Target, a bacterial HicA family toxin from a type II toxin-antitoxin system: MVPNTKHGLKKLETLAKELGYTVRYEKGNFQSGYCLVESRKVAIINKFFDTEARVTCLLDILSQYRTPEAEPQLSPPSEKLWEKLKPFLGIRDPEEE

Starting antibody Fv: VH: QVQLQESGPGLVKPSETLSLTCTVSGFSVSDYDNHWVRQAPGKGLEWLGVIEKDGEKDYNTPFTSRLTISVDTSKNQFSLKLSSVTAADTAVYYCAREGQSALDHWGQGTLVTVSS VL: EIVLTQSPDFQSVTPKEKVTITCRASQSVLLGLHWYQQKPDQSPKLLIKHANTLESGIPSRFSGSGSGTDFTLTINSLEAEDAATYYCQQLAFYPSTFGQGTKLEIK

Predicted structure:
Amino acid sequence: MVPNTKHGLKKLETLAKELGYTVRYEKGNFQSGYCLVESRKVAIINKFFDTEARVTCLLDILSQYRTPEAEPQLSPPSEKLWEKLKPFLGIRDPEEE
Amino acid sequence: QVQLQESGPGLVKPSETLSLTCTVSGFSVSDYDNHWVRQAPGKGLEWLGVIEKDGEKDYNTPFTSRLTISVDTSKNQFSLKLSSVTAADTAVYYCAREGQSALDHWGQGTLVTVSS
Amino acid sequence: EIVLTQSPDFQSVTPKEKVTITCRASQSVLLGLHWYQQKPDQSPKLLIKHANTLESGIPSRFSGSGSGTDFTLTINSLEAEDAATYYCQQLAFYPSTFGQGTKLEIK
Repeated sequence: MVPNTKHGLKKLETLAKELGYTVRYEKGNFQSGYCLVESRKVAIINKFFDTEARVTCLLDILSQYRTPEAEPQLSPPSEKLWEKLKPFLGIRDPEEE
Repeated sequence: QVQLQESGPGLVKPSETLSLTCTVSGFSVSDYDNHWVRQAPGKGLEWLGVIEKDGEKDYNTPFTSRLTISVDTSKNQFSLKLSSVTAADTAVYYCAREGQSALDHWGQGTLVTVSS
Repeated sequence: EIVLTQSPDFQSVTPKEKVTITCRASQSVLLGLHWYQQKPDQSPKLLIKHANTLESGIPSRFSGSGSGTDFTLTINSLEAEDAATYYCQQLAFYPSTFGQGTKLEIK
């Protein structure tokens, strides 16, 4: 479902941006390979990571996503990807109604 | 009732192209991601590739140069072509639909034998 | 490529006993692991999706657990019809991969 390729990475980056994240690649010694500033949705990933490591970091960041009351509108490709990812990330919808 | 059915020649000569079609019913081929999986006799399952509902494709690494997966929306079919076959390509070939990110419906499979 | 290693390769069991099959991934696949049952001369059948969600129409004696790299399929009271080969599959990443299979026979 998520290719460990540059194309798959671009899809995840686009999805993260549409969900409100700012994703940056910077030099740093991060314990998890990235730093997430939750209040501002700023994700900083080690710039020396290869494609596979970057994909892993983005998925871990997205697993921490909390659905806001005003849900963002996703582009069709991002909506397709997000709906597939949510069950793999264990993301719960806020309420069934 | 969701159904998938593989069809194509059961015997293919070495160096030729293996060509299979999956005809689906109970859903539109363009609404789901659709996969090919094979199983050599007495062996396990091997994922070959996918054609996604948006037309994107992904192939298992050993097959990237030999495999083509395509879709014909007007016939509600998707297809597999595997070029330059050898005896190692002898297997039961399955088509499968991906629902809720799992392969929830499978065809009954078709045996393809590569032999002179 | 993500390698899935099942354990055991083969198990002969008495009816009504509990059976546990494990699947270990070479890297995290999150909850993107599925379990299939394949009886002789039949196509695979989805049992468990997303590590722990029972597929509609599958008996409740089947259950799944785990996340990340370590996963378990459990059959709580084995029945004769459960003799089959069981496969785990990760579909979280392309290329998708299957475990090598676990063959289950009834004593």

The site combined a helical surface with the target's N-terminal loop. The light chain surrounded target Phe88 and ran alongside Met1 to Asn4, while acidic heavy-chain residues paired with Lys11, Lys80 and Lys84. Antibody residues carry the prefix H: or L: and are numbered sequentially along each chain; target residues have no prefix. All structures and outcomes were computed rather than measured, so real binding may differ.

The first variant, L:Ala92Leu, altered a CDR-L3 residue that touched Phe88 and shared a backbone hydrogen bond with Val2. It was predicted to bind far more tightly and became the parent. Leucine kept both contacts and added a backbone bond to Met1, perhaps because filling more space beside Phe88 settled the loop.

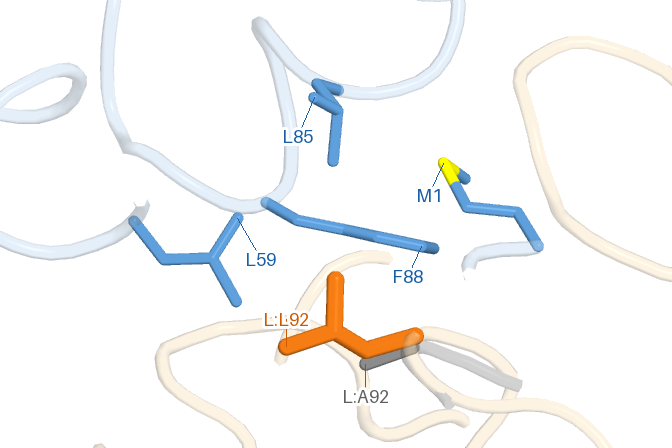
L:Ala92Leu near Met1 and Phe88, with the old side chain gray, the new one orange and target residues blue. Only one of the repeated predictions is pictured each time, with dashes for its possible hydrogen bonds; the text follows the consensus of the predictions, so the two can differ.

H:Ser101Val + L:Leu92Ala restored that alanine and replaced a CDR-H3 serine that touched Phe88 and hydrogen-bonded to the Lys84 backbone. The pair scored far below the parent. No reliable complex was modelled; losing the leucine probably contributed, but valine's effect could not be separated.

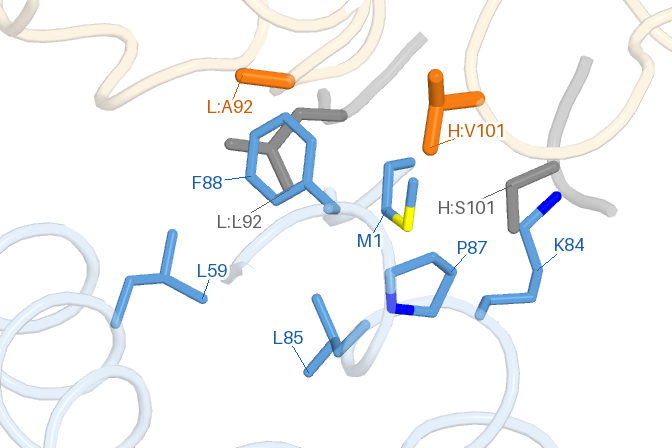
H:Ser101Val + L:Leu92Ala beside Met1, Lys84 and Phe88.

In CDR-L1, L:Leu30Val shortened a side chain that grazed Leu59, Phe88 and Leu89. This variant was predicted to bind more weakly. Valine rested against Leu89 alone, suggesting that it was too short to span the hydrophobic patch.

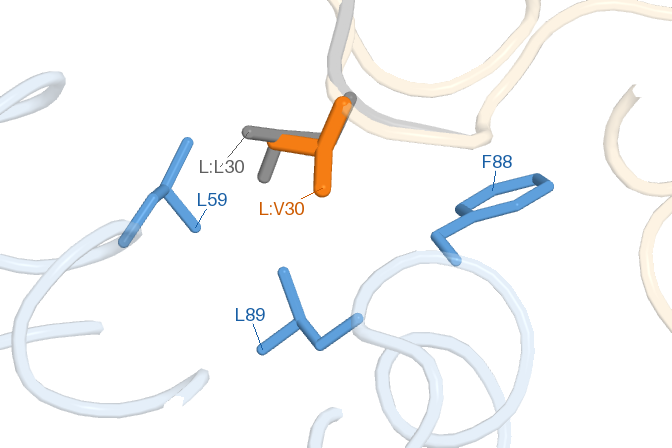
L:Leu30Val with Leu59, Phe88 and Leu89.

L:Gly32Phe placed a ring where glycine had only brushed Phe88. The mutation was predicted to be damaging. Phenylalanine reached Met1, Leu85 and Phe88, but L:Leu31 lost its backbone bond to Phe88, and H:Ser101 lost its hold on Lys84 and Phe88. The added bulk apparently displaced its neighbours.

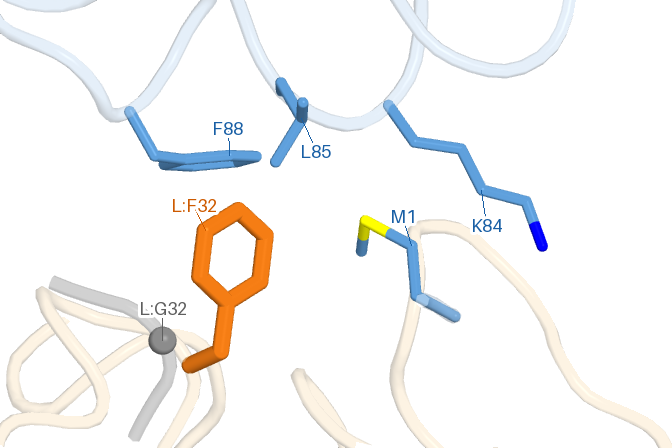
L:Gly32Phe among Met1, Leu85 and Phe88.

H:Lys53Ile + H:Asp58Gly changed CDR-H2, where the lysine lay against Lys80 and the aspartate skimmed Pro3. The variant scored below the parent. Isoleucine still met Lys80, glycine made no lasting contact, and the backbone bonds from L:Leu91 and L:Leu92 to Met1 disappeared. Either mutation could have been responsible.

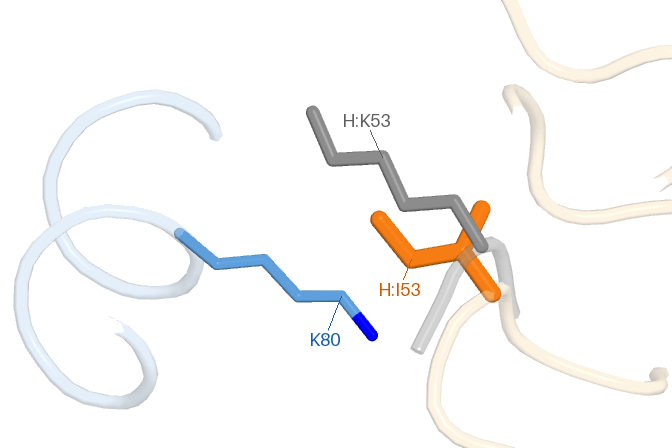
H:Lys53Ile beside Lys80.

H:Ser101Trp exchanged the serine contacting Lys84 and Phe88 for the largest aromatic residue. It was predicted to bind far worse. The model gave no dependable pose, possibly because the rigid indole could not fit against the helix.

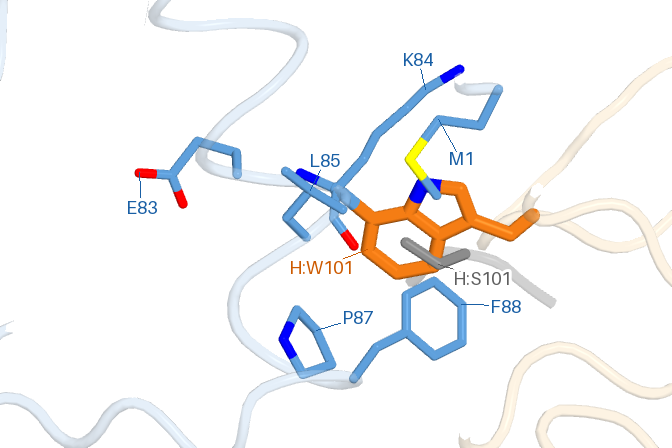
H:Ser101Trp with Lys84, Pro87 and Phe88.

H:Ser101Tyr kept a hydroxyl at the same position, next to Lys84 and Phe88, but mounted it on a ring. This too scored far below the parent. Its placement was uncertain, consistent with a poor fit for bulky rings here.

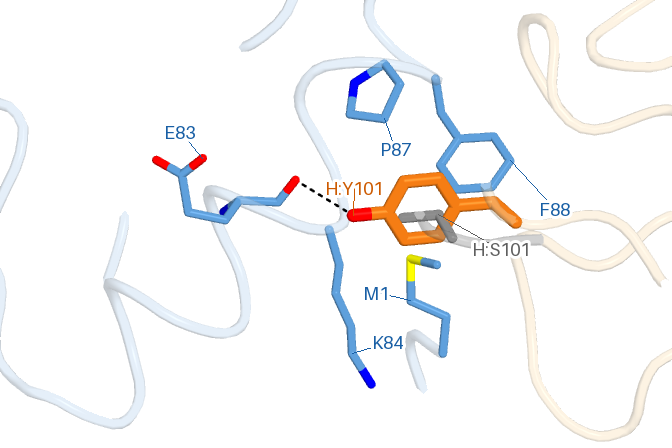
H:Ser101Tyr near Lys84, Pro87 and Phe88.

L:Tyr94Val replaced a CDR-L3 residue that lay against Met1 and Pro3 and bonded to the Val2 backbone. The change was predicted to be tolerated, without gain, and the parent was retained. Valine preserved these contacts and also touched Val2 directly, so the ring appeared dispensable.

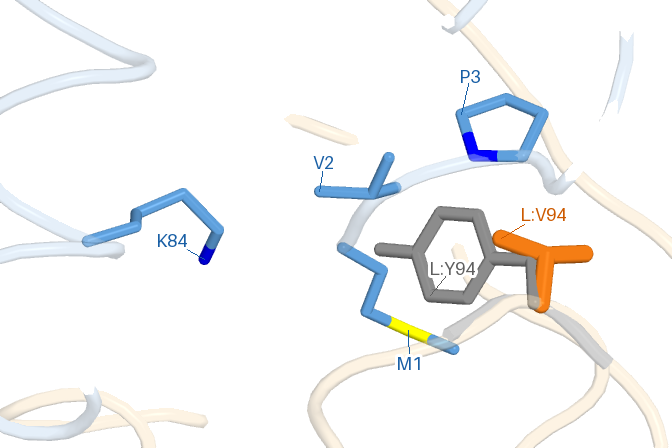
L:Tyr94Val along Met1, Val2 and Pro3.

L:Leu92Tyr enlarged the residue that touched Phe88 and made backbone bonds to Met1 and Val2. Predicted binding was far weaker, and no convincing complex emerged. Given the alanine result, the space seemed to suit a medium-sized aliphatic side chain.

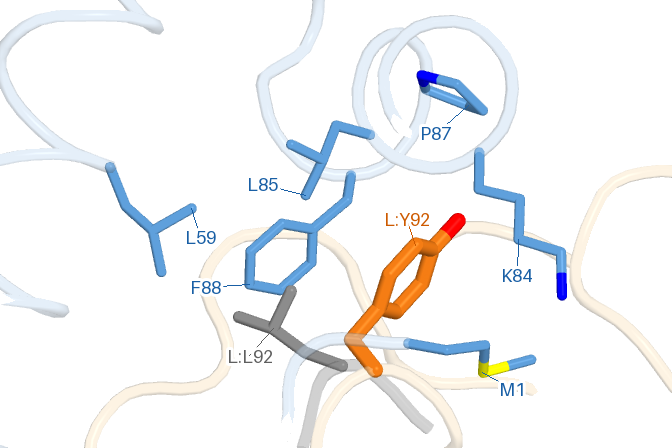
L:Leu92Tyr among Met1, Leu59, Leu85 and Phe88.

H:Ser101Arg + L:Leu30Phe replaced both the serine at Lys84 and Phe88 and the leucine grazing Leu59, Phe88 and Leu89. The combination was predicted to bind better and became the parent. Arginine kept the bond to the Lys84 backbone and lay along Lys84, Pro87 and Phe88, despite the lysine's like charge, while phenylalanine covered Leu59, Asp60 and Leu89. Flexibility may have let arginine fit where rings had not, although this variant could not apportion the gain.

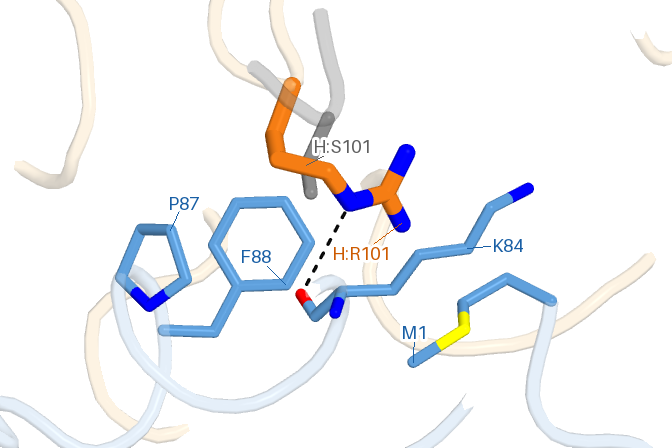
H:Ser101Arg beside Lys84, Pro87 and Phe88.

H:Arg101Lys + L:Phe30Val then altered the same two residues, one bonded to Lys84 and the other spanning Leu59, Asp60 and Leu89. It scored far below the new parent. Lysine kept the packing but lost the hydrogen bond, and valine reached only Leu89. The salt bridge from H:Asp33 to Lys84 also vanished, as did the packing of L:Leu31 and L:His34 against Phe88. Both mutations may have loosened the interface.

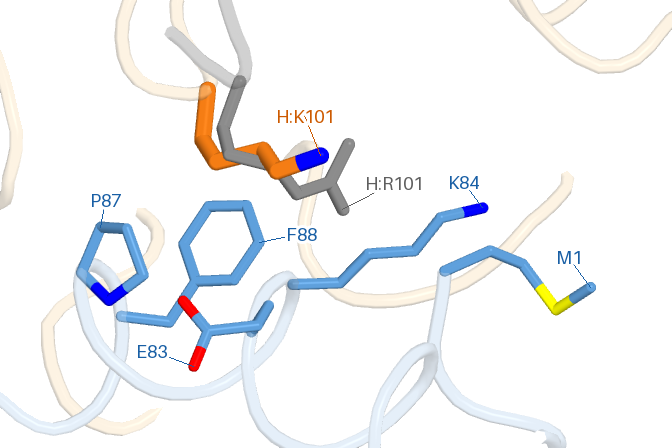
H:Arg101Lys with Lys84, Pro87 and Phe88.

L:Leu91Phe introduced a ring at a CDR-L3 position already touching Phe88. It was predicted to be advantageous and was carried forward. The Phe88 contact persisted, while H:Trp47 and L:Ser96 gained contact with Met1, and L:Tyr94 with Pro3. The benefit may therefore have come indirectly, through better seating of the target's N-terminus.

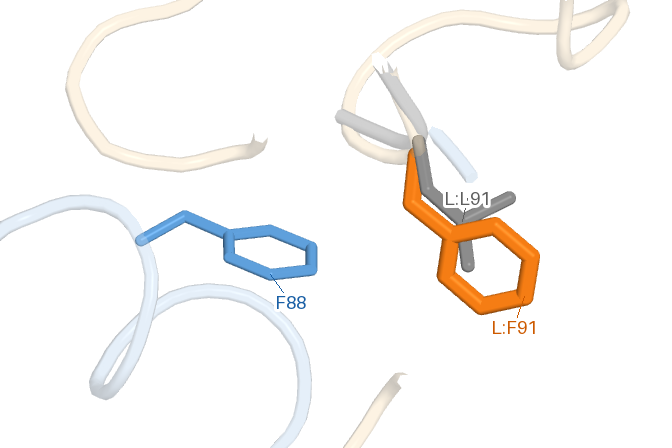
L:Leu91Phe next to Phe88.

L:Leu31Gly removed the side chain from a residue that both packed against Phe88 and bonded to its backbone. The variant scored about level with the parent and was not adopted. Glycine kept only the hydrogen bond, suggesting that the side chain had contributed little.

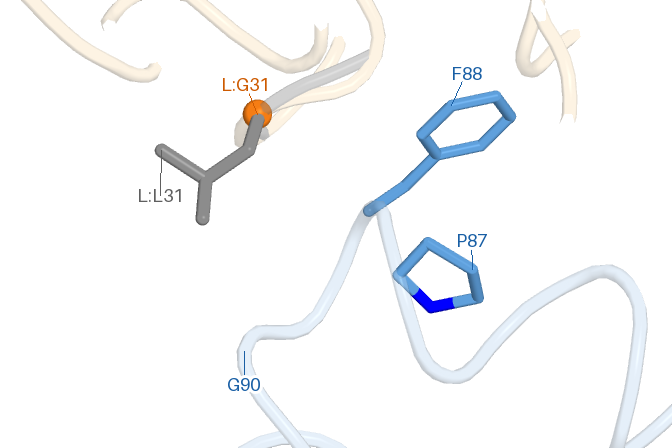
L:Leu31Gly near Pro87, Phe88 and Gly90.

L:Gln27Thr shortened a CDR-L1 residue that hydrogen-bonded to Asn4. Predicted binding was essentially unchanged, and glutamine stayed. Threonine lost the bond and only brushed Thr56; such polar contacts may be worth little when water can replace them.

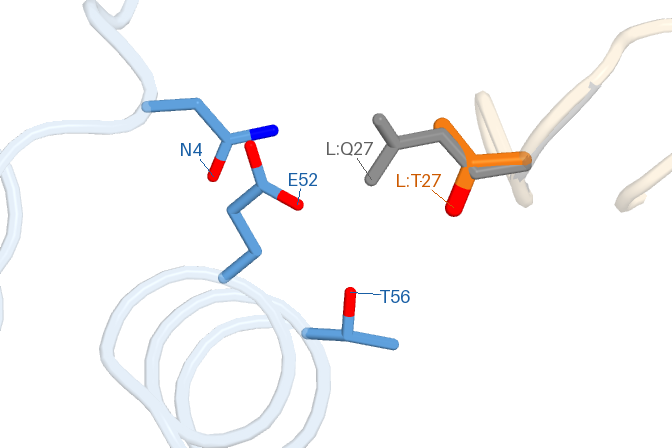
L:Gln27Thr with Asn4, Glu52 and Thr56.

H:Leu103Phe changed a CDR-H3 residue with no persistent target contact. It was predicted to be tolerated but did not displace the parent. Phenylalanine also stayed clear of the target, which probably explained the neutral result.

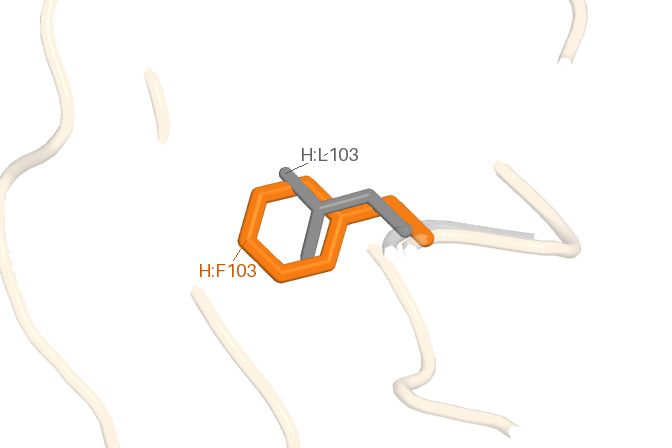
H:Leu103Phe, with no target residue close enough to be drawn.

L:Phe91Lys put a charged side chain in place of the ring against Phe88. It scored about the same as the parent, which was kept. Lysine still packed there, plausibly through its methylene groups, so aromaticity seemed unnecessary. The contacts did not explain why leucine had fared less well.

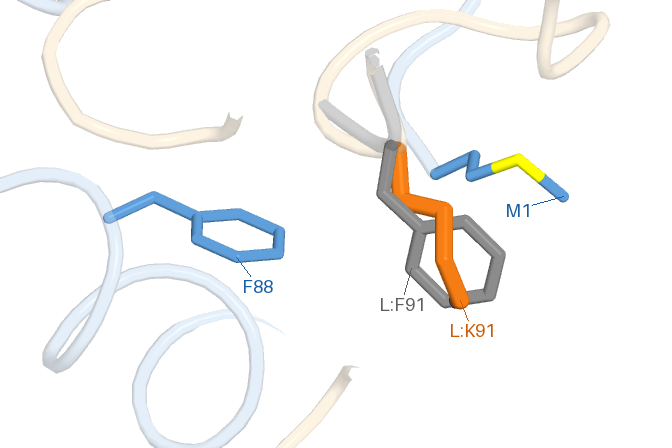
L:Phe91Lys beside Met1 and Phe88.

L:Phe30Leu returned leucine to the position covering Leu59, Asp60 and Leu89. The reversion was predicted to bind more weakly. Leucine held only Leu59, supporting the inference that the broader reach of phenylalanine helped in its own right.

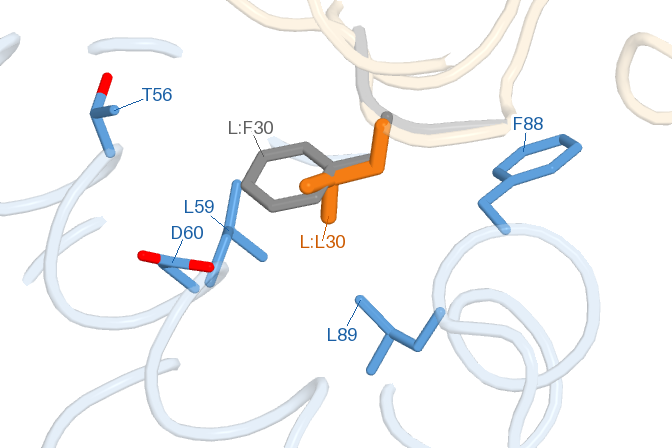
L:Phe30Leu with Leu59, Asp60 and Leu89.

The best design was H:Ser101Arg + L:Leu30Phe + L:Leu91Phe + L:Ala92Leu, which had a confidently modelled interface and was predicted to bind far more tightly than the start.

Its sequence: VH: QVQLQESGPGLVKPSETLSLTCTVSGFSVSDYDNHWVRQAPGKGLEWLGVIEKDGEKDYNTPFTSRLTISVDTSKNQFSLKLSSVTAADTAVYYCAREGQRALDHWGQGTLVTVSS VL: EIVLTQSPDFQSVTPKEKVTITCRASQSVFLGLHWYQQKPDQSPKLLIKHANTLESGIPSRFSGSGSGTDFTLTINSLEAEDAATYYCQQFLFYPSTFGQGTKLEIK

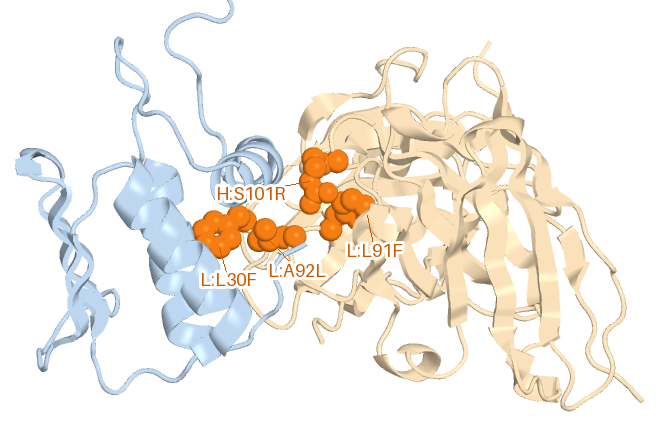
The whole final complex, with the target pale blue, the binder pale orange and side chains that differ from the start as orange spheres.

Overall, the predictions favored a binder that enclosed Phe88 and held the target's N-terminus through backbone bonds from L:92 and L:94. The clearest preferences were leucine at L:92 and phenylalanine at L:30, the latter spanning Leu59 and Leu89. L:91 accepted phenylalanine or lysine. H:101 accommodated serine or arginine, both able to bond to the Lys84 backbone, although arginine was never tested alone. Acidic H:Asp33, H:Glu52 and H:Asp54 complemented Lys80 and Lys84 but were not varied, while the side chains at L:27, L:31, L:94 and H:103 each tolerated a substitution. The predictions disfavored large rings at H:101 and L:32, tyrosine or alanine at L:92, and smaller side chains at L:30.